# Designing a minibinder against a multi-ubiquitin domain-containing protein

The target is a multi-ubiquitin domain-containing protein from Pseudomonadota.

Target sequence: MTNAAQHATKIVLNLDEIEVHQEKLTYAQLVHLAYPQDPPADTSDFIYTITITYPDGESLSLARGDKPVPVKEGMVCHVRKTGRS

Starting binder sequence: MSEEEIEKKLKKLIELRMKTFVKNDVKKFKSAEKAWIKFSFIMIKIGKRSIDALRDVLSEEERERLKETYIDMLEGFKKEFIKRFRKKKEELLQ

Structure prediction before any mutation:
């Protein structure tokens, strides 16, 4: 019950174990974490598919404009570019 | 990224999720075996999705081989999962 590592939450993004400090993440934030060299996702012609699987097994899809999703330790995020190349 | 690096990351994924499951979800199950069935079912879906997210760097054939390897890897965690589940369950009954 310490706050020594407050706000740092370990998640998995496309097989990369990363630490994030946000309590919630948006579509654009997740895309940027996965594809940091891509232009901002909210104005991109690329469509990104985001699926989040929480520790209890519940999953959701996150699209542009959706409400930010809560961050939980051990959640698994899959961000995939869907080929508007 | 090499297949060895990808397998290491998949192993770490299983380890992280197993730790999280044992921390938070043991009380939802009466038996370690039923818990393992639920955990492993979720992990199969997550692992396959994780591998398919690598379609930009791995061919379909490579991804299918890796999925087979991953399922074998996951099954190799069953003994450790059951051990940790039972230890946590005993702690909670205390």
């Amino acid at each position: 019950m310490t706050n020594a590592a407050q706000h740092a939450t370990k998640i998995v993004l496309n097989l990369d174990e990363i630490e994030v400090h946000q309590e919630k993440l948006t579509y654009a934030q997740l895309v940027h974490l996965a594809y940091p060299q891509d232009p901002p996702a909210d104005t991109s012609d690329f469509i990104y598919t985001i699926t989040i699987t929480y520790p209890d097994g519940e999953s959701l899809s996150l699209a542009r404009g959706d409400k930010p999703v809560p961050v939980k330790e051990g959640m698994v995020c899959h961000v995939r570019k869907t080929g508007r190349s | 990224m090499s297949e060895e690096e990808i397998e290491k990351k998949l192993k770490k994924l299983i380890e992280l999720r197993m730790k999280t499951f044992v921390k938070n979800d043991v009380k939802k199950f009466k038996s370690a075996e039923k818990a393992w069935i639920k955990f492993s079912f979720i992990m199969i879906k997550i692992g396959k999705r994780s591998i398919d997210a690598l379609r930009d760097v791995l061919s379909e054939e490579e991804r299918e081989r890796l999925k087979e390897t991953y399922i074998d890897m996951l099954e190799g965690f069953k003994k450790e999962f059951i051990k940790r589940f039972r230890k946590k369950k005993e702690e909670l009954l205390q």

Every complex described here is a computed model, and every binding outcome is a prediction rather than a measurement.

## The loop and first helix of the binder

Step 1 mutates the binder from K to Y at position 28 and R to H at position 55. The variant is expected to bind about as well as the starting design, our first reference. In the binder's loop, R55 sits near the like charge of target R80, whereas H55 packs and hydrogen-bonds there. In helix 1, Y28 loses a marginal contact with target D56. Neither mutation is kept.

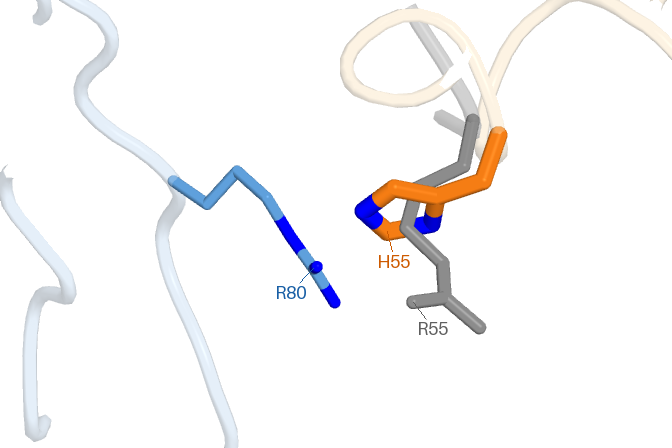
R to H at position 55 beside target R80, with the old side chain gray, the new one orange and target residues blue. Here and below, any dashes link polar atoms that lie close in one sampled model; the text counts only contacts that most of the models share.

Step 2 changes L to Y at position 10 and R to S at position 17, which appears to compromise predicted binding severely. In the reference, binder L10 rests on target L15, while R17 hydrogen-bonds to the backbone of target T53, Y54 and G74. The variant has no reliable placement, so either the bulky tyrosine or the short serine could be responsible.

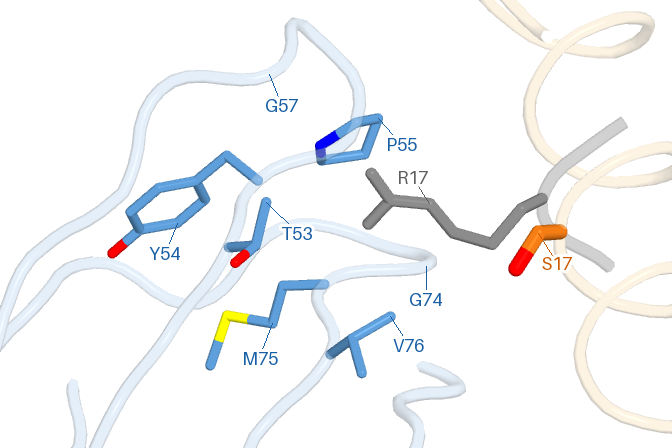
R to S at position 17, with target T53, Y54, P55, G74 and V76.

Step 3 introduces R to M at position 17 and L to F at position 58, leaving predicted binding essentially unchanged. M17 gives up the backbone hydrogen bonds but still lies against target P55 and G74, and F58 stays clear of the target. A long nonpolar side chain can apparently substitute for this arginine. The reference stays.

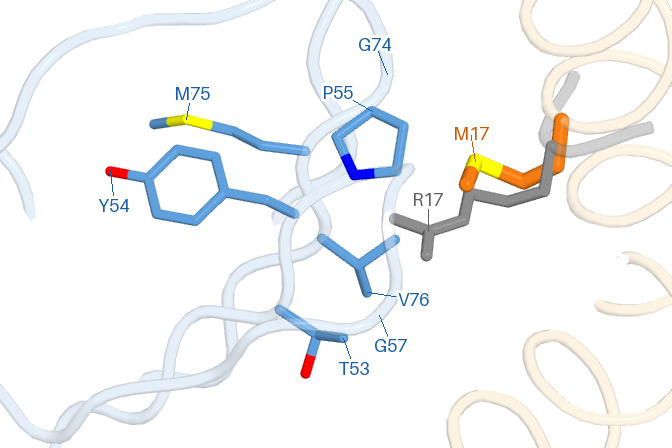
R to M at position 17, with target T53, Y54, P55, G74 and V76.

## Contacts along both interface helices

Step 4 models L to Y at position 10, L to A at position 13 and I to V at position 42, and the computed complex is strongly destabilized. The original residues cover target L15, V12 and G57, respectively. No dependable arrangement emerges. Tyrosine at position 10 is shared with step 2, which makes it suspect, but trimming the other two side chains may also remove useful packing.

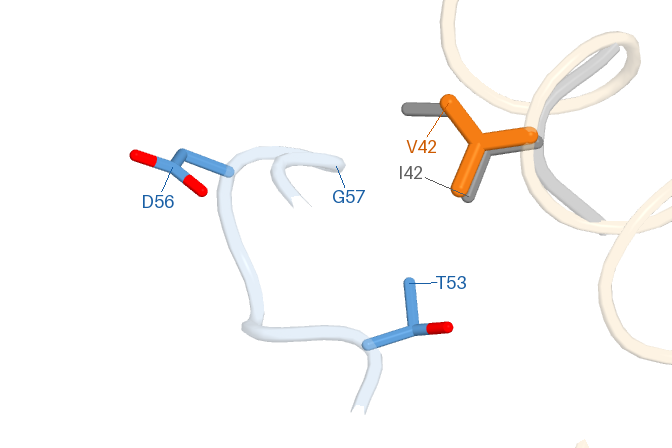
I to V at position 42, overlaid on the reference pose near target T53, D56 and G57.

Step 5 combines L to P at position 10, L to I at position 13 and R to K at position 17. The predicted affinity trails the reference by far, and the binder's position is again uncertain. All three sites normally face the target. Proline, which lacks a backbone NH, plausibly disrupts helix 1, though its effect is not isolated.

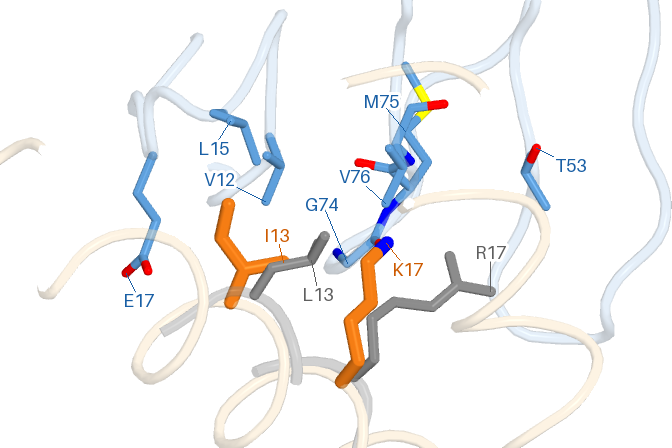
R to K at position 17 and L to I at position 13, overlaid on the reference pose near target V12, L15, G74 and V76.

Step 6 changes K to R at position 9, T to K at position 20 and I to L at position 46, presumably making the binder far inferior in predicted binding. In the reference, K9 forms a salt bridge with target D16, T20 touches target P55, and I46 covers target T53 and V76. Without a trustworthy model of the variant, we cannot assign the loss.

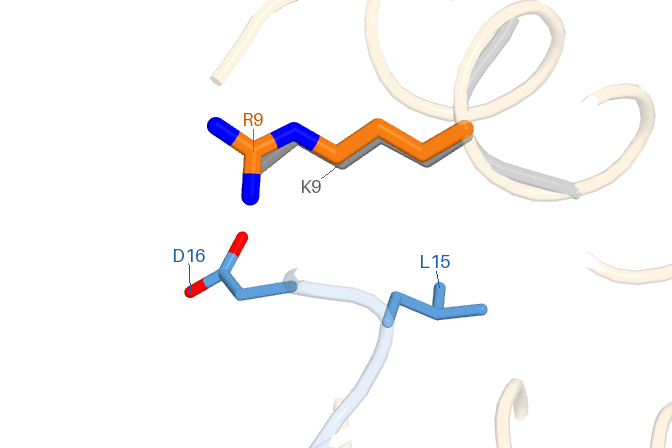
K to R at position 9, overlaid on the reference pose beside target L15 and D16.

## The surfaces around target V12 and P55

Step 7 brings L to F at position 16 and A to Q at position 53, and the variant is expected to surpass the reference by a wide margin. Binder L16 touches target K10, E17 and G74; F16 keeps these and adds I11, V12 and E73. On helix 2, Q53 reaches target H78, where alanine only grazed R80. The broad aromatic ring probably fills its site more completely, although the two mutations share the credit. This variant becomes the reference.

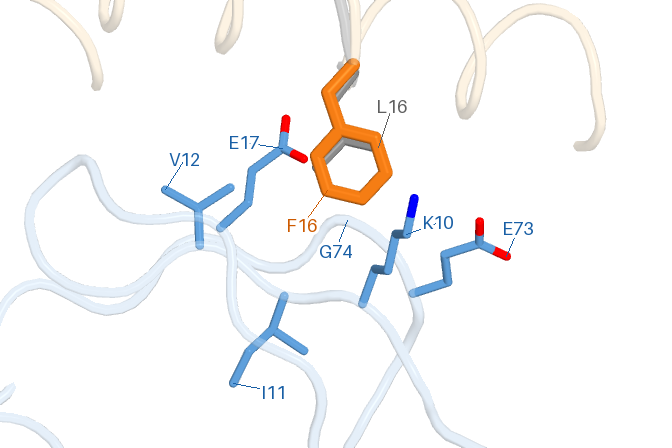
L to F at position 16 among target K10, I11, V12, E17, E73 and G74.

Step 8 makes K to S at position 12, R to L at position 17 and R to E at position 55, which together appear neutral for predicted binding. L17 trades backbone hydrogen bonds for packing on target G74 and V76, E55 forms a salt bridge with target R80, and position 12 stays off the interface. Gains and losses may cancel, and the reference stands.

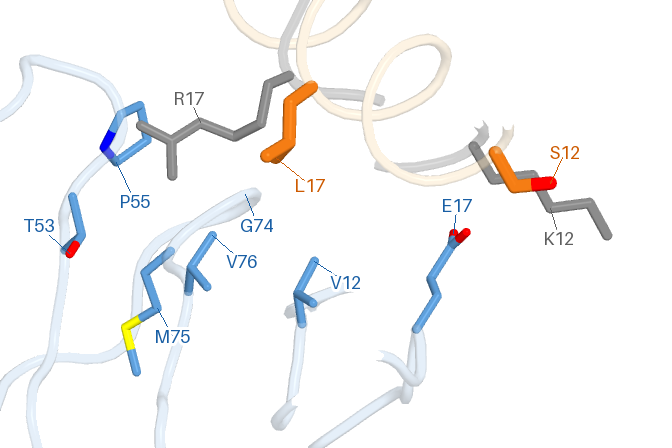
R to L at position 17 and K to S at position 12, with target V12, E17, G74 and V76.

Step 9 introduces L to M at position 13 and K to H at position 28, and modeled binding hardly moves. M13 extends beyond target V12 to L15 and V76, while H28 makes no lasting contact. Touching more residues does not guarantee a gain, and neither mutation is retained.

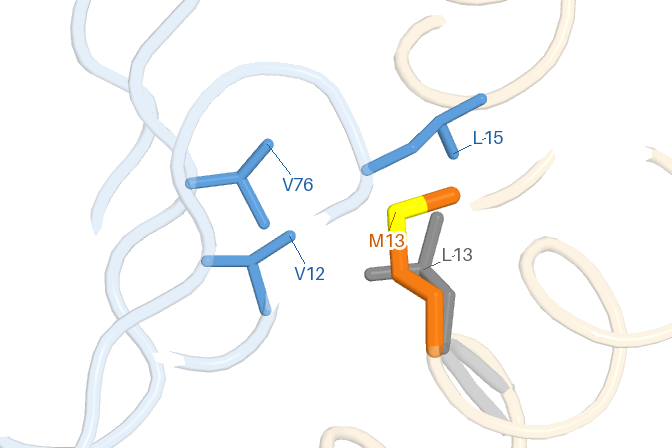
L to M at position 13, with target V12, L15 and V76.

Step 10 models T to V at position 20, S to A at position 40 and R to D at position 55, and the predicted complex is stabilized. Valine replaces threonine's hydroxyl with a methyl, keeping target P55 and also reaching E73. D55 turns a repulsion with target R80 into a salt bridge, and A40 lies away from the target. Both interface changes make chemical sense, and all three mutations enter the new reference.

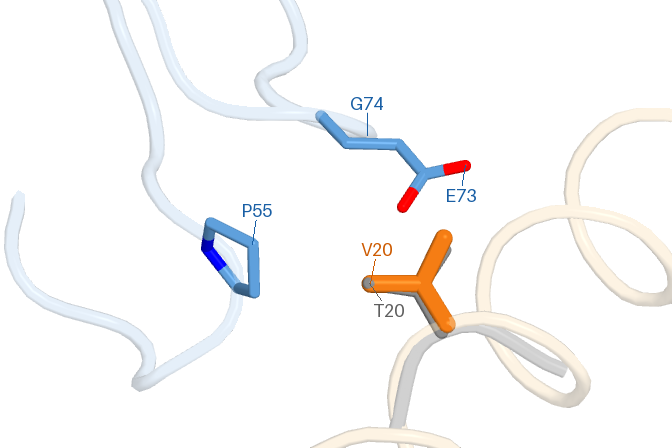
T to V at position 20, with target P55, E73 and G74.

## Target R80 and the backbone around G57

Step 11 pairs I to A at position 42 with D to F at position 55, and the predicted affinity falls below the reference. A42 scarcely reaches target G57, and F55 packs against target R80 with no salt bridge. Either loss could matter.

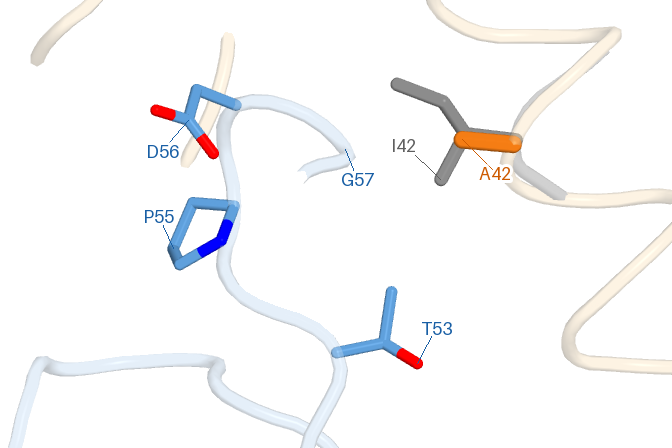
I to A at position 42, with target T53, P55, D56 and G57.

Step 12 changes N to D at position 24 and D to N at position 55, presumably leaving predicted binding on par with the reference, which stays. D24 loses a faint contact with target E73, and N55 only brushes target R80. The salt bridge therefore seems dispensable. That points toward the shortened residue 42, or the bulk of F55, as the problem in step 11.

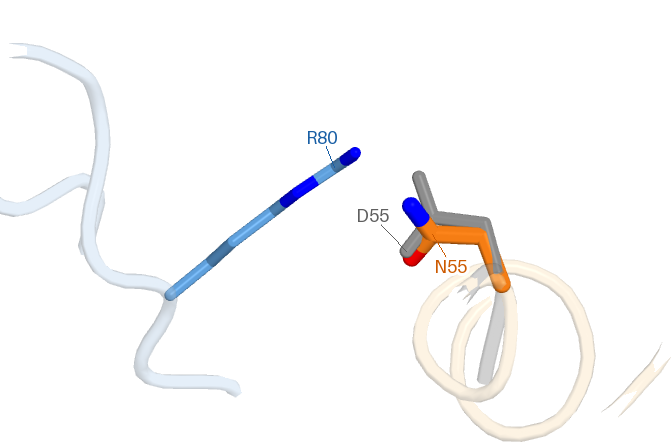
D to N at position 55 beside target R80.

Step 13 makes R to M at position 17 and D to E at position 25, and the variant is expected to equal the reference in binding. M17 keeps the packing on target G74 and V76 without the hydrogen bonds, echoing step 3, while E25 reaches target D56. Neither is adopted.

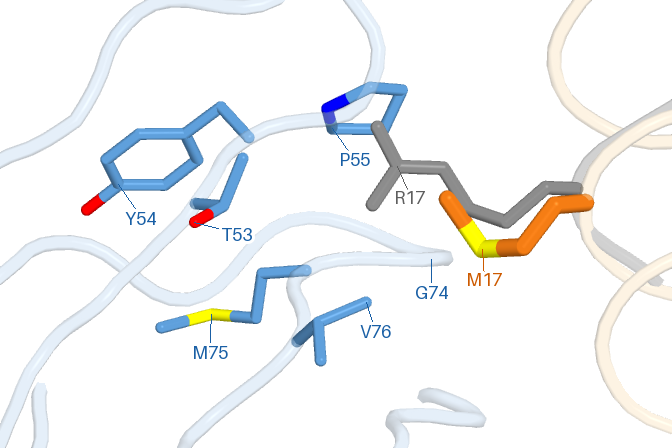
R to M at position 17, with target T53, Y54, P55, G74 and V76.

## Target H78 and the flanking contacts

Step 14 combines K to R at position 19, V to A at position 20 and Q to M at position 53, which appears to compromise predicted binding greatly. A20 loses valine's packing on target P55 and E73. M53 lies against target H78 and R80 but cannot make the hydrogen bonds that Q53 forms in this reference, to target N14 and the V79 backbone. Position 19 has no stable contact either way.

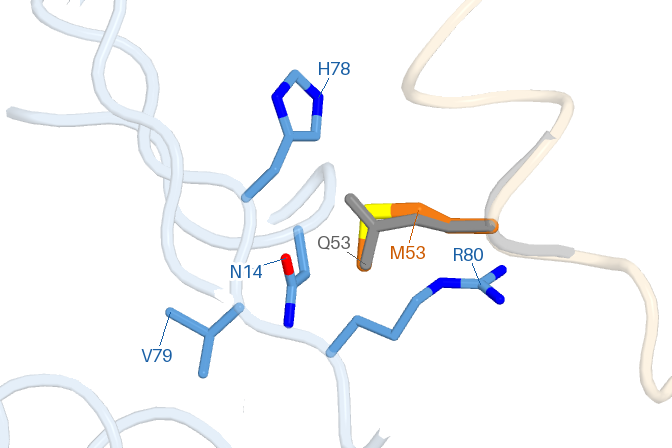
Q to M at position 53, with target N14, H78, V79 and R80.

Step 15 introduces Q to M at position 53, D to E at position 55 and R to L at position 84, leaving predicted binding about the same. M53 packs as before, E55 preserves the salt bridge to target R80, and L84 on helix 3 is off the interface. Because M53 is tolerated here, the alanine at position 20 becomes the likeliest cause of the loss in step 14. The reference holds.

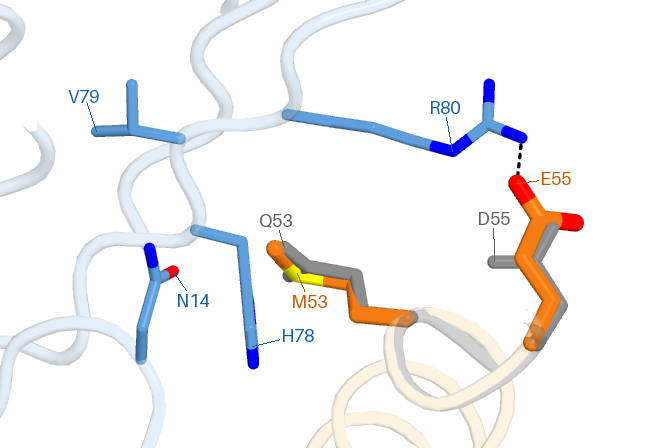
Q to M at position 53 and D to E at position 55, with target N14, H78, V79 and R80.

Step 16 models R to H at position 49 and L to F at position 54, and the complex's predicted stability is essentially unaffected. H49 lets go of target H78 but hydrogen-bonds to T51. F54 gains target L15 as binder S50 loses it. These look like even exchanges, and neither is kept.

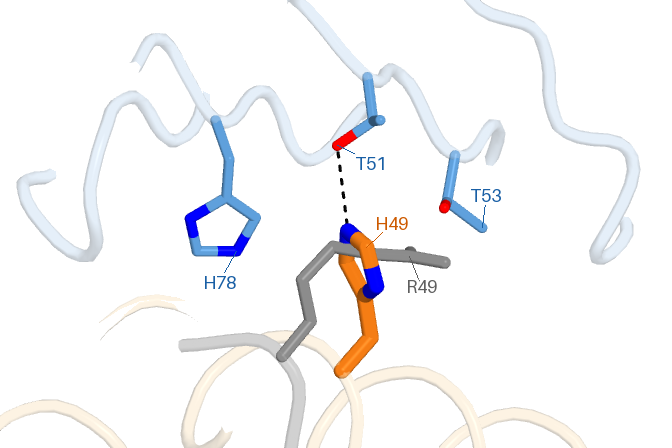
R to H at position 49, with target T51, T53 and H78.

Step 17 pairs F to R at position 16 with D to Q at position 52, and the predicted affinity is far below the reference. R16 forms a salt bridge with target E17 but abandons the rest of the ring's contacts. Position 52 only skimmed target R80 to begin with. The charge pair seemingly cannot replace broad packing.

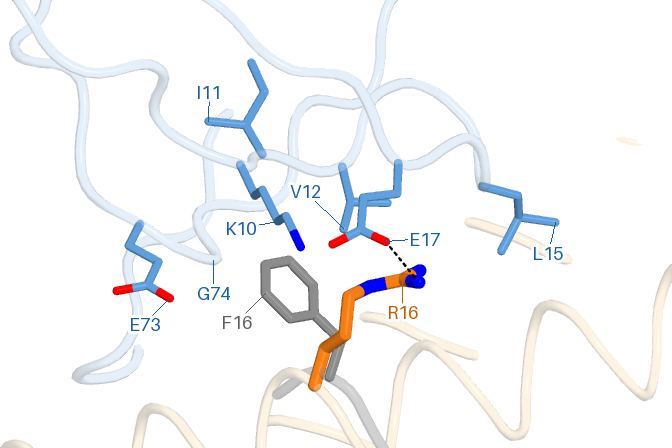
F to R at position 16 among target K10, I11, V12, E17, E73 and G74.

Step 18 changes K to M at position 12 and D to Y at position 52, presumably giving predicted binding on par with the reference, so neither is kept. Old and new side chains alike merely graze target E17 and R80, respectively. The tolerance at position 52 supports attributing the loss in step 17 to position 16.

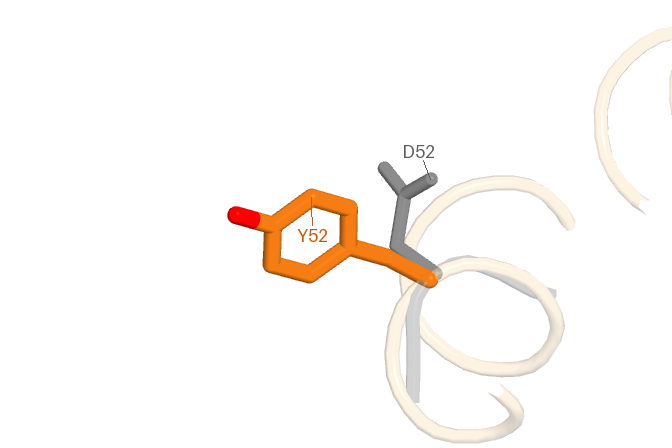
D to Y at position 52, with no target residue close enough to draw.

## What the target wants from a binder

The best design is the reference from step 10, carrying F16, V20, A40, Q53 and D55. It is predicted to bind far better than the start, with a confidently modeled interface.

Final binder sequence: MSEEEIEKKLKKLIEFRMKVFVKNDVKKFKSAEKAWIKFAFIMIKIGKRSIDQLDDVLSEEERERLKETYIDMLEGFKKEFIKRFRKKKEELLQ

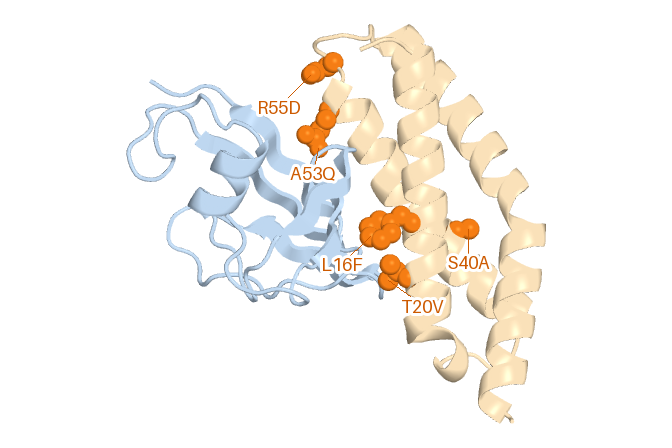
The final complex, with the target pale blue, the binder pale orange and the mutated side chains as orange spheres.

Above all, the predictions favor nonpolar coverage from helix 1: an aromatic ring at binder position 16, spanning target K10 to V12, E73 and G74, and a compact branched residue such as valine at position 20, against target P55. Position 17 accepts arginine, methionine or leucine over target G74 and V76, so its hydrogen bonds look optional. Position 13 accepts leucine or methionine against target V12.

On helix 2, the models favor glutamine or methionine at position 53 against target H78, and keeping isoleucine at positions 42 and 46. An acidic or small polar residue at position 55 suits target R80, though a salt bridge is not required.

The predictions argue against arginine at position 16 and against shrinking position 20 or, less certainly, position 42. Tyrosine or proline at position 10, serine or lysine at 17 and lysine at 20 appear only in combinations with much weaker predicted binding, so they warrant caution, although their separate effects remain unresolved.